# Designing a minibinder for a RING-type domain-containing protein

Our target is a RING-type domain-containing protein.

Target sequence: MLEIRPSCEHCNKALPNASKEAMICTFECTFCRDCVENLLYNICPNCGGNFTIRPIRPKNLVEKYPVSNNVVYKPVNLETHLKKIKKA

Starting binder: SMNPKEFMERFKDKFGSFIRYLAYENGMSYEEAAKMFENAFKETGGDPKKFAKKFKEVASKMTKSEIIKELAGKNAKKIEKMADEMMNS

Computed backbone of the complex, before any changes:
């Protein structure tokens, strides 16, 4: 089941279920659109894959299957990330 | 025409992560770094297209990293595009 994490891994911005700003990679690492587009070049710092917009869990199902309480706050070393992208 | 206050609000909304990065790199709060860009915008007379150039200048002075200066340049181009879109609506 898709894990709906409560915040951006980089900047800790709140990303509730209904947020249109949450983005996920194939391993469900969660970042806000601003970080993905303006810092990360749309490349996941953990797996190197791309991002997609996180789907919103329907209201009637979010009550039965609540969002995750897993707060991941792991700010990216941006210089290291960008250097790795440039080498590829 | 475009409302300068609306432009600055949208800039801070769309590029907040980059502003916060520069703030942390310089040991300042987000609010302090955002104020620097607000002041830079005022220095242009509230001109969004001139702000895109000023943004690059201010951001480039806030880092010694050439790769972050390149990112600042790319974000400045996005800001210029946003300014064009807002001025044409």
């Amino acid at each position: 089941m898709l894990e709906i994490r409560p915040s951006c891994e980089h900047c800790n911005k709140a990303l509730p279920n209904a947020s249109k700003e949450a983005m996920i990679c194939t391993f469900e690492c969660t970042f806000c659109r601003d970080c993905v587009e303006n810092l990360l070049y749309n490349i996941c710092p953990n797996c190197g894959g791309n991002f997609t917009i996180r789907p919103i869990r329907p209201k009637n199902l979010v009550e039965k299957y609540p969002v995750s309480n897993n707060v991941v706050y792991k700010p990216v070393n941006l210089e290291t990330h960008l250097k790795k992208i440039k080498k590829a | 025409s475009m409302n300068p206050k609306e432009f600055m609000e949208r800039f801070k909304d769309k590029f907040g992560s980059f502003i916060r990065y520069l703030a942390y790199e310089n040991g300042m709060s987000y609010e302090e770094a955002a104020k620097m860009f607000e002041n830079a915008f005022k220095e242009t007379g509230g001109d969004p297209k001139k702000f895109a150039k000023k943004f690059k200048e201010v951001a480039s002075k806030m880092t010694k990293s050439e790769i972050i200066k390149e990112l600042a340049g790319k974000n400045a181009k996005k800001i210029e595009k946003m300014a064009d879109e807002m001025m044409n609506s």

Every structure and every change in binding you meet here is a prediction; nothing has been measured.

## Binder helices 1 and 4

We begin with K14S/Y21F. In binder helix 1, K14 hydrogen-bonds through its backbone to target N38, and Y21 rests against target L78. By the model, the variant is about as likely to bind, so the starting design remains our template, the one we build on. Both contacts persist, presumably because neither needs the lysine side chain or the tyrosine hydroxyl.

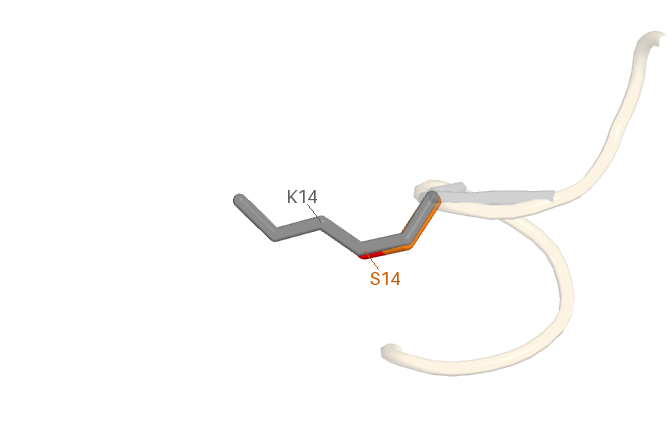
K14S, with no target residue near enough to draw; close-ups show old side chains in gray, new ones in orange and target residues in blue. Here and below, any dashes link polar atoms that lie close in one sampled model; only those that persist from model to model count as bonds in the text.

Next comes G16P/S17Y/E70Q/N75W. Binder G16 and S17 hydrogen-bond to target D34, with S17 also touching C35 and L39. In helix 4, E70 forms a salt bridge with target K86, and N75 bonds to the backbone of target N38. We expect a weaker binder, and get no reliable bound structure. Proline lacks a backbone NH to donate, which may matter, but any of these swaps could contribute.

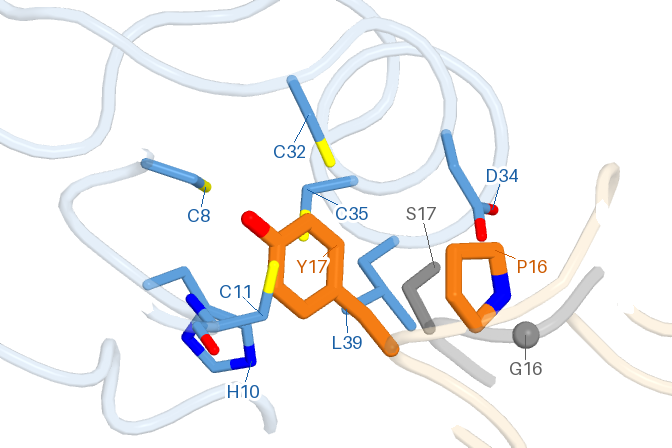
S17Y and G16P, overlaid on the template's pose near target D34, C35 and L39.

Now take F15N/K74R. Binder F15 lies against target N38, and K74 against target Y41. The model makes this pair less likely to bind and cannot place it confidently. Losing the phenyl ring's broad surface is one possible cause.

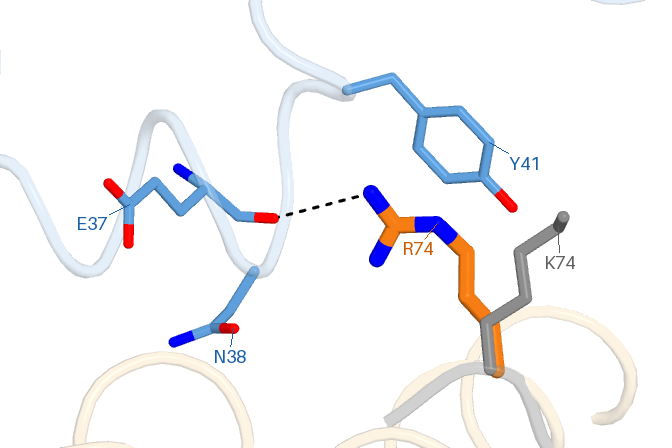
K74R beside target E37, N38 and Y41.

This round has a single swap, I68T, where the binder's isoleucine touches target L78. The expected result is a weaker binder. Its placement is uncertain, but a smaller, polar threonine is plausibly a poor partner for leucine.

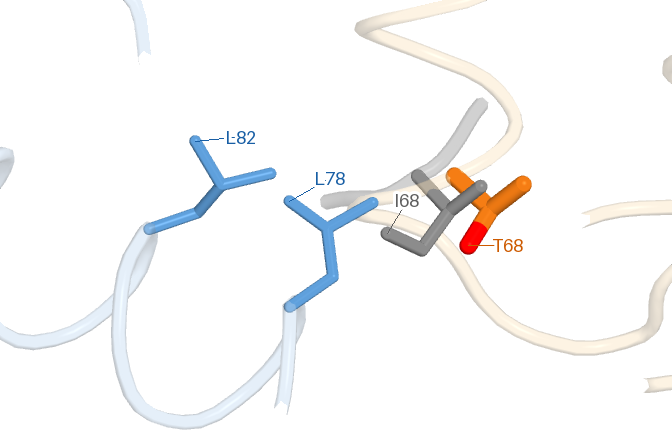
I68T with target L78 and L82.

## Binder position 67 and the interface's surroundings

Consider I67V/N75S. Binder I67 meets target L82, K83 and K86, while N75 bonds to the backbone of target N38. Binding is less likely, by the model, and no clear pose emerges. Both side chains shorten, so either may fall short of its partner.

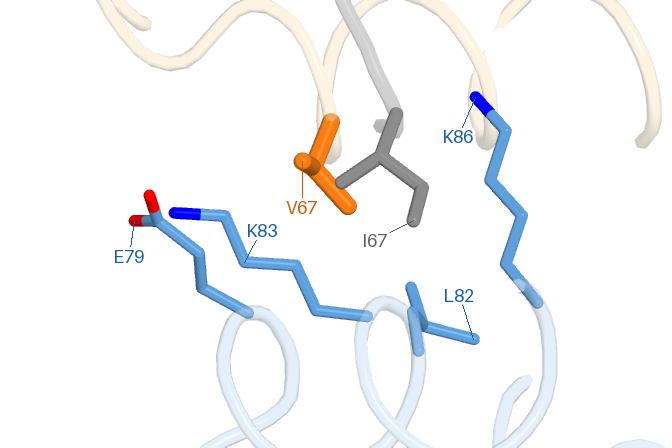
I67V among target E79, L82, K83 and K86.

K56R/I67L revisits that isoleucine beside target L82, K83 and K86, and changes K56 in binder helix 3, which has no lasting target contact. This is expected to be a stronger binder, and it becomes the template. L67 keeps the same partners, R56 makes no stable contact, and binder L71 loses touch with target L82. Leucine's different branching may fit better here, though we cannot separate the swaps.

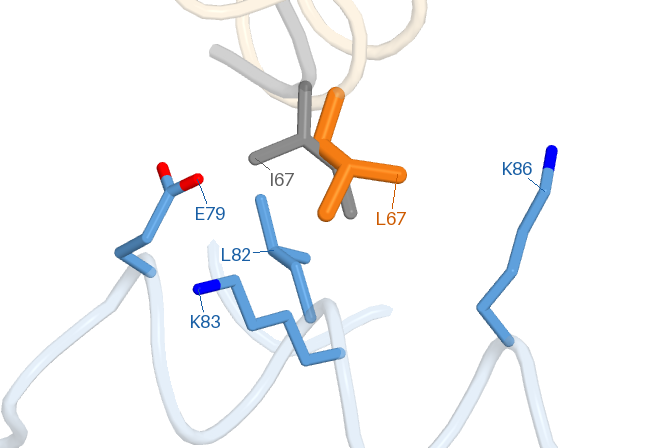
I67L facing target L82, K83 and K86.

On that template we try D13S/E25Q/F51I/G73A. Binder D13 only grazes target D34, and the others have no persistent partner on the target. The model finds binding more likely, so all four carry forward. Their contacts are unchanged and do not explain the gain. Removing negative charge near target D34 might help, as might alanine's preference for helices.

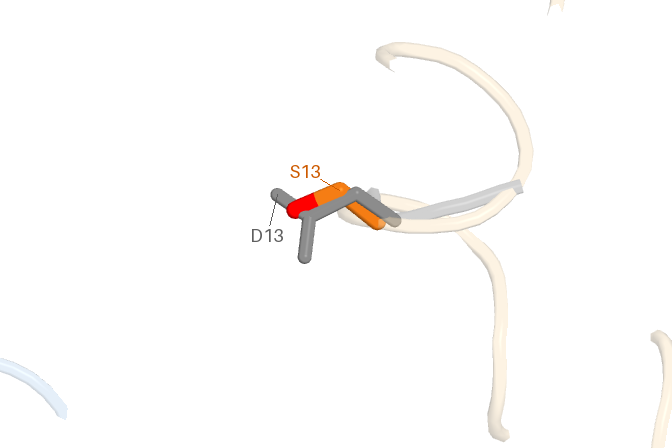
D13S, with no target residue close enough to show.

## Binder helix 1 and its aromatic residues

With F15L, we change only the binder ring that lies against target N38. We expect weaker binding. Leucine still reaches N38, so the contacts alone give no reason; perhaps a flat ring covers the amide better.

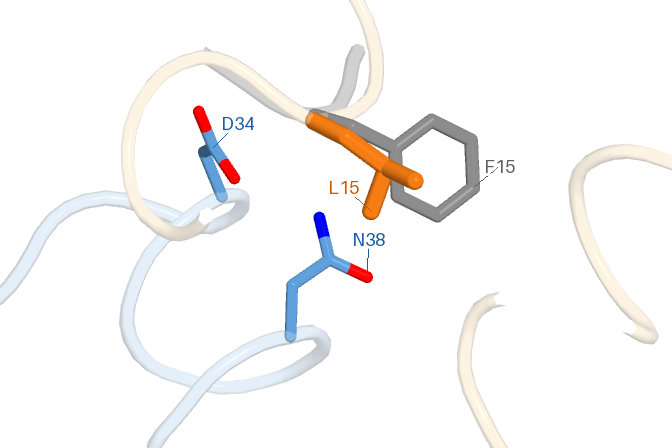
F15L next to target D34 and N38.

What about Y21I, at the binder's contact with target L78? By the model, it is far less likely to bind, and its pose is unresolved. Recall that phenylalanine is tolerated here in the opening round. Together, these results suggest that the ring's shape or reach matters more than hydrophobicity alone.

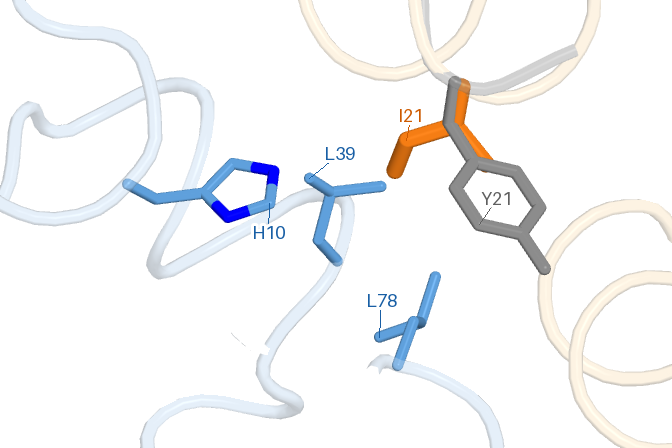
Y21I, overlaid on the template's pose near target H10, L39 and L78.

## Across the target, from D34 to K86

F15D/S17G/K74R/K78H spans both contacting helices. Binder F15 touches target N38, S17 bonds to target D34, K74 leans on target Y41, and K78 bonds to target N38 and the E37 backbone. A much weaker binder is expected, with no dependable pose. Aspartate may be repelled by this acidic patch, and glycine gives up serine's hydroxyl.

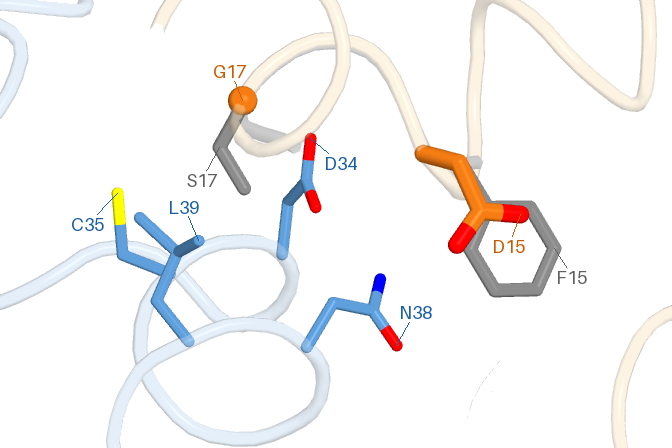
S17G and F15D, overlaid on the template's pose by target D34, C35, N38 and L39.

E70M/K74L puts hydrophobic residues at the binder's salt bridge to target K86 and its contact with target Y41. Modelled binding becomes far less likely. We have no trustworthy structure, but methionine cannot form a salt bridge, and leucine may lack lysine's reach.

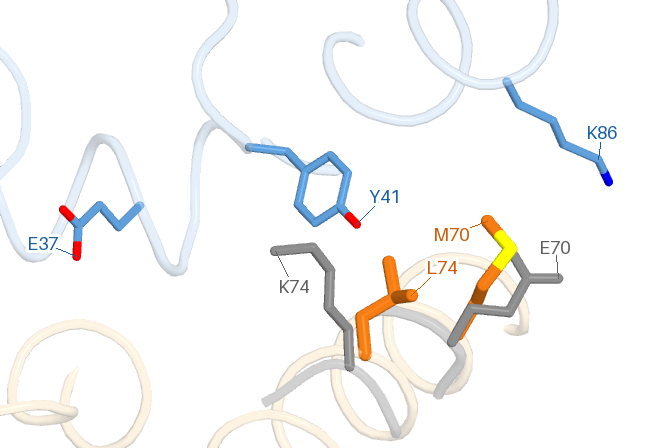
K74L and E70M with target E37, Y41 and K86.

Then comes S17F/L67V. Binder S17 bonds to target D34 and nestles against C35 and L39; binder L67 meets target L82, K83 and K86. The variant is expected to bind much more weakly and cannot be placed reliably. Phenylalanine may crowd serine's site, and valine at 67 again appears in a losing combination.

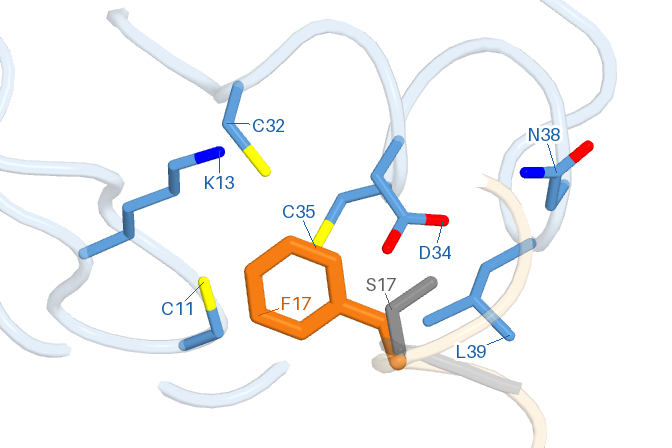
S17F, overlaid on the template's pose among target D34, C35, N38 and L39.

Our next round is S13E/K14R/Y21F/L67A. On the target, the old residues respectively brush D34, bond to N38, touch L78 and cover the patch around L82. The model rates binding far less likely and settles on no pose. Since Y21F was tolerated earlier, suspicion falls more on alanine's lost bulk or the charge returning near target D34.

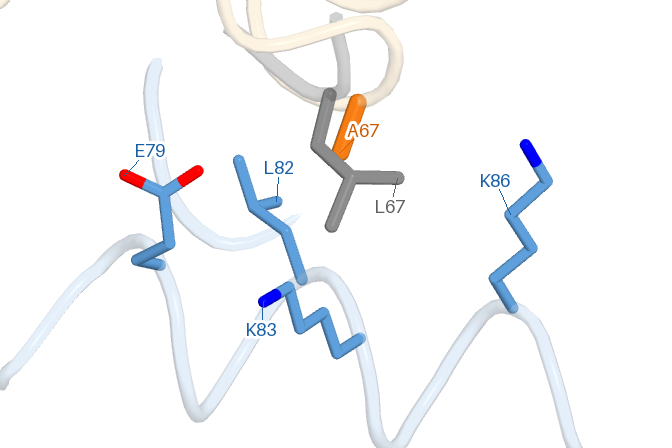
L67A opposite target L82, K83 and K86.

In F15H/L71F/K74R/K78E, all the old residues meet one stretch of target: F15 at N38, L71 at L39 and Y41, K74 at Y41, and K78 at E37 and N38. We expect a far weaker binder. The geometry is uncertain, but reversing the charge of binder K78 beside target E37 could be costly.

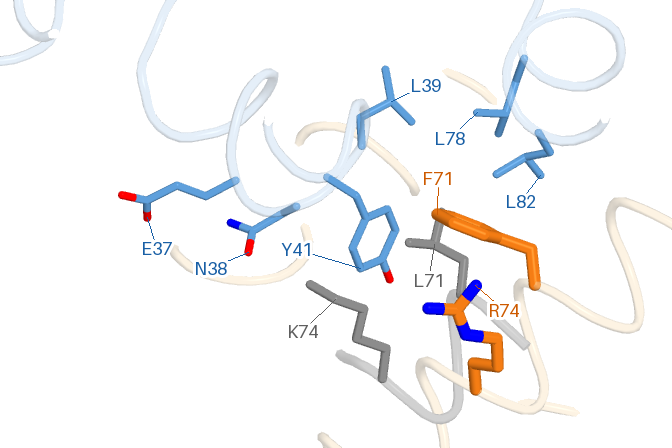
L71F and K74R near target E37, N38, L39 and Y41.

Now try Y21V/L67F/K74F/K78H. Binder Y21 touches target L78, L67 the target's L82 patch, K74 its Y41, and K78 its E37 and N38. This design is much less likely to bind, by the model, and has no convincing pose. Losing the ring at 21 echoes Y21I, although the other swaps may also hurt.

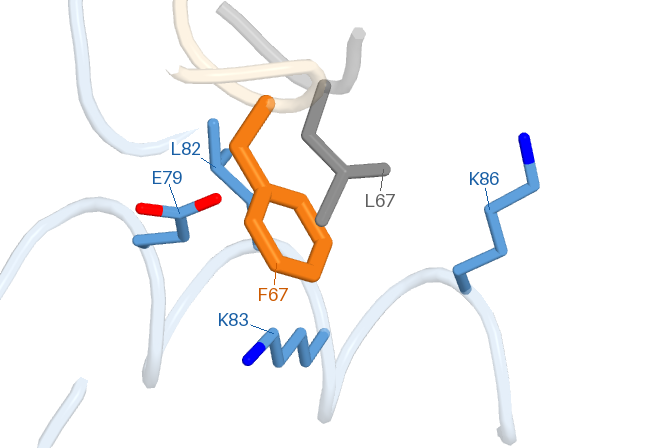
L67F, overlaid on the template's pose by target L82, K83 and K86.

## Further along binder helix 1

Y24Q changes a binder tyrosine that makes no consistent contact with the target. It is expected to give a stronger binder, and it joins the template. Glutamine makes no regular contact either, so although this swap earns the credit alone, the contacts cannot tell us why.

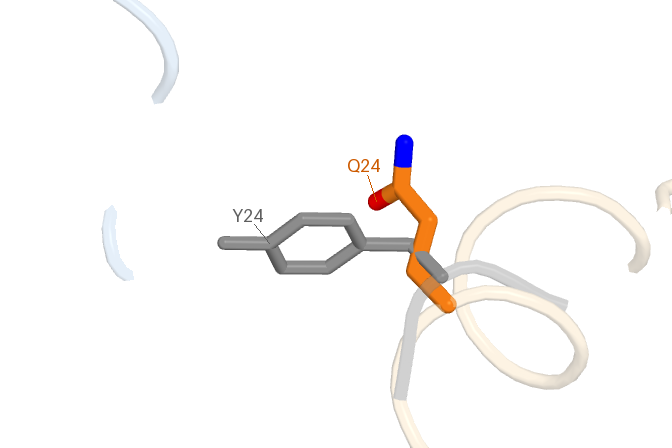
Y24Q, with no target residue within drawing range.

## The target's L39, Y41 and L82

We now see L71F by itself, replacing the binder leucine that sits against target L39 and Y41. By the model, binding is far less likely, with no secure placement. The ring is probably too bulky or the wrong shape for this spot.

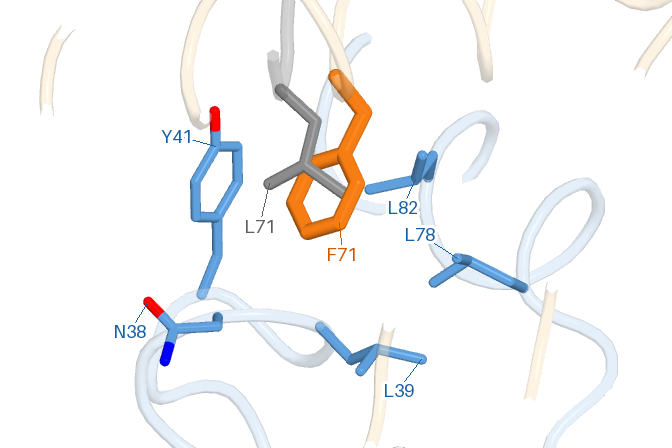
L71F among target N38, L39, Y41, L78 and L82.

F18L/L71A shrinks two binder residues that touch target L39, with L71 also meeting target Y41. The expectation is a much weaker binder. No firm pose is available, but trimming both side chains could leave target L39 poorly covered.

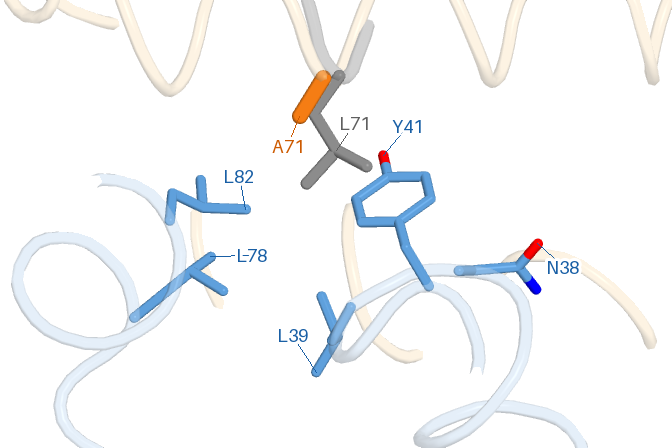
L71A near target L39 and Y41.

Take L67E/K74P. Binder L67 contacts target L82, K83 and K86, while K74 touches target Y41 and, in this template, bonds to the backbone of target E37. The model finds this variant far less likely to bind and leaves its position unclear. Glutamate may suit the nonpolar contact poorly despite the nearby lysines, and proline may disrupt helix 4.

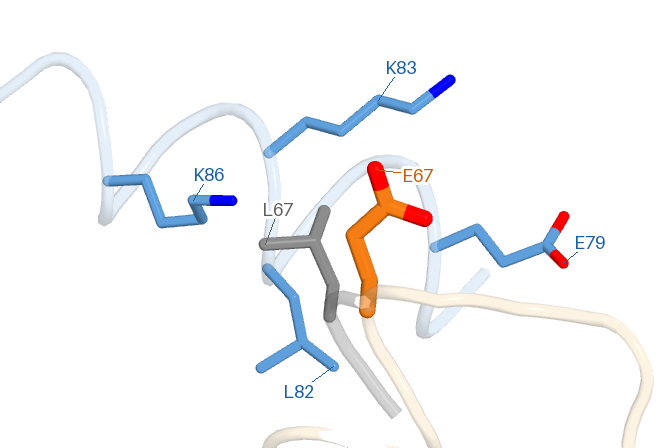
L67E beside target E79, L82, K83 and K86.

## The interface as a whole

Our best design carries D13S/Y24Q/E25Q/F51I/K56R/I67L/G73A. It is expected to be a much stronger binder than the start, and its interface is predicted with confidence.

Final sequence: SMNPKEFMERFKSKFGSFIRYLAQQNGMSYEEAAKMFENAFKETGGDPKKIAKKFREVASKMTKSELIKELAAKNAKKIEKMADEMMNS

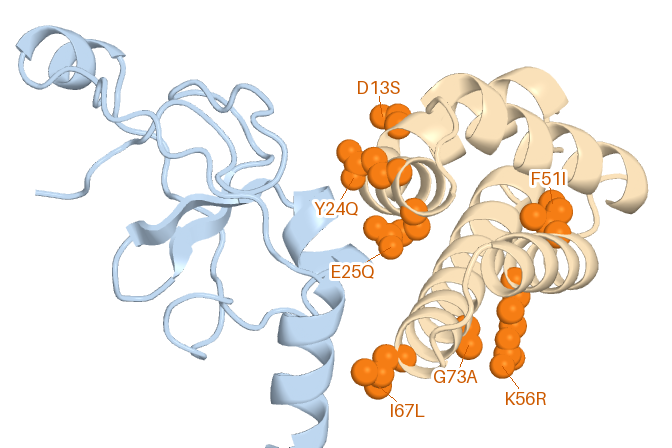
The final complex, with the target pale blue, the binder pale orange and side chains that differ from the start as orange spheres.

So what does this target want? In binder helix 1, the predictions favor keeping small G16 and S17 to hydrogen-bond with target D34, F15 against target N38, F18 against target L39, and an aromatic ring at 21 against target L78. Binder position 14 bonds through its backbone and seems more forgiving.

In binder helix 4, they favor aliphatic side chains: L67 at target L82, K83 and K86, I68 at target L78 and E79, and L71 at target L39 and Y41. Around these, the best design keeps polar links from loop residue S65 to target E79, from E70 to target K86, and from K74, N75 and K78 to the target's E37–N38 stretch.

Single swaps argue against leucine at binder position 15, isoleucine at 21, threonine at 68 and phenylalanine at 71. Combined swaps warn, less conclusively, against proline in these helices, bulk at 17, a shorter side chain at 67 and new acidic residues at the interface. The predictions favor preserving this contact surface while exploring the positions around it, where most of the retained swaps lie.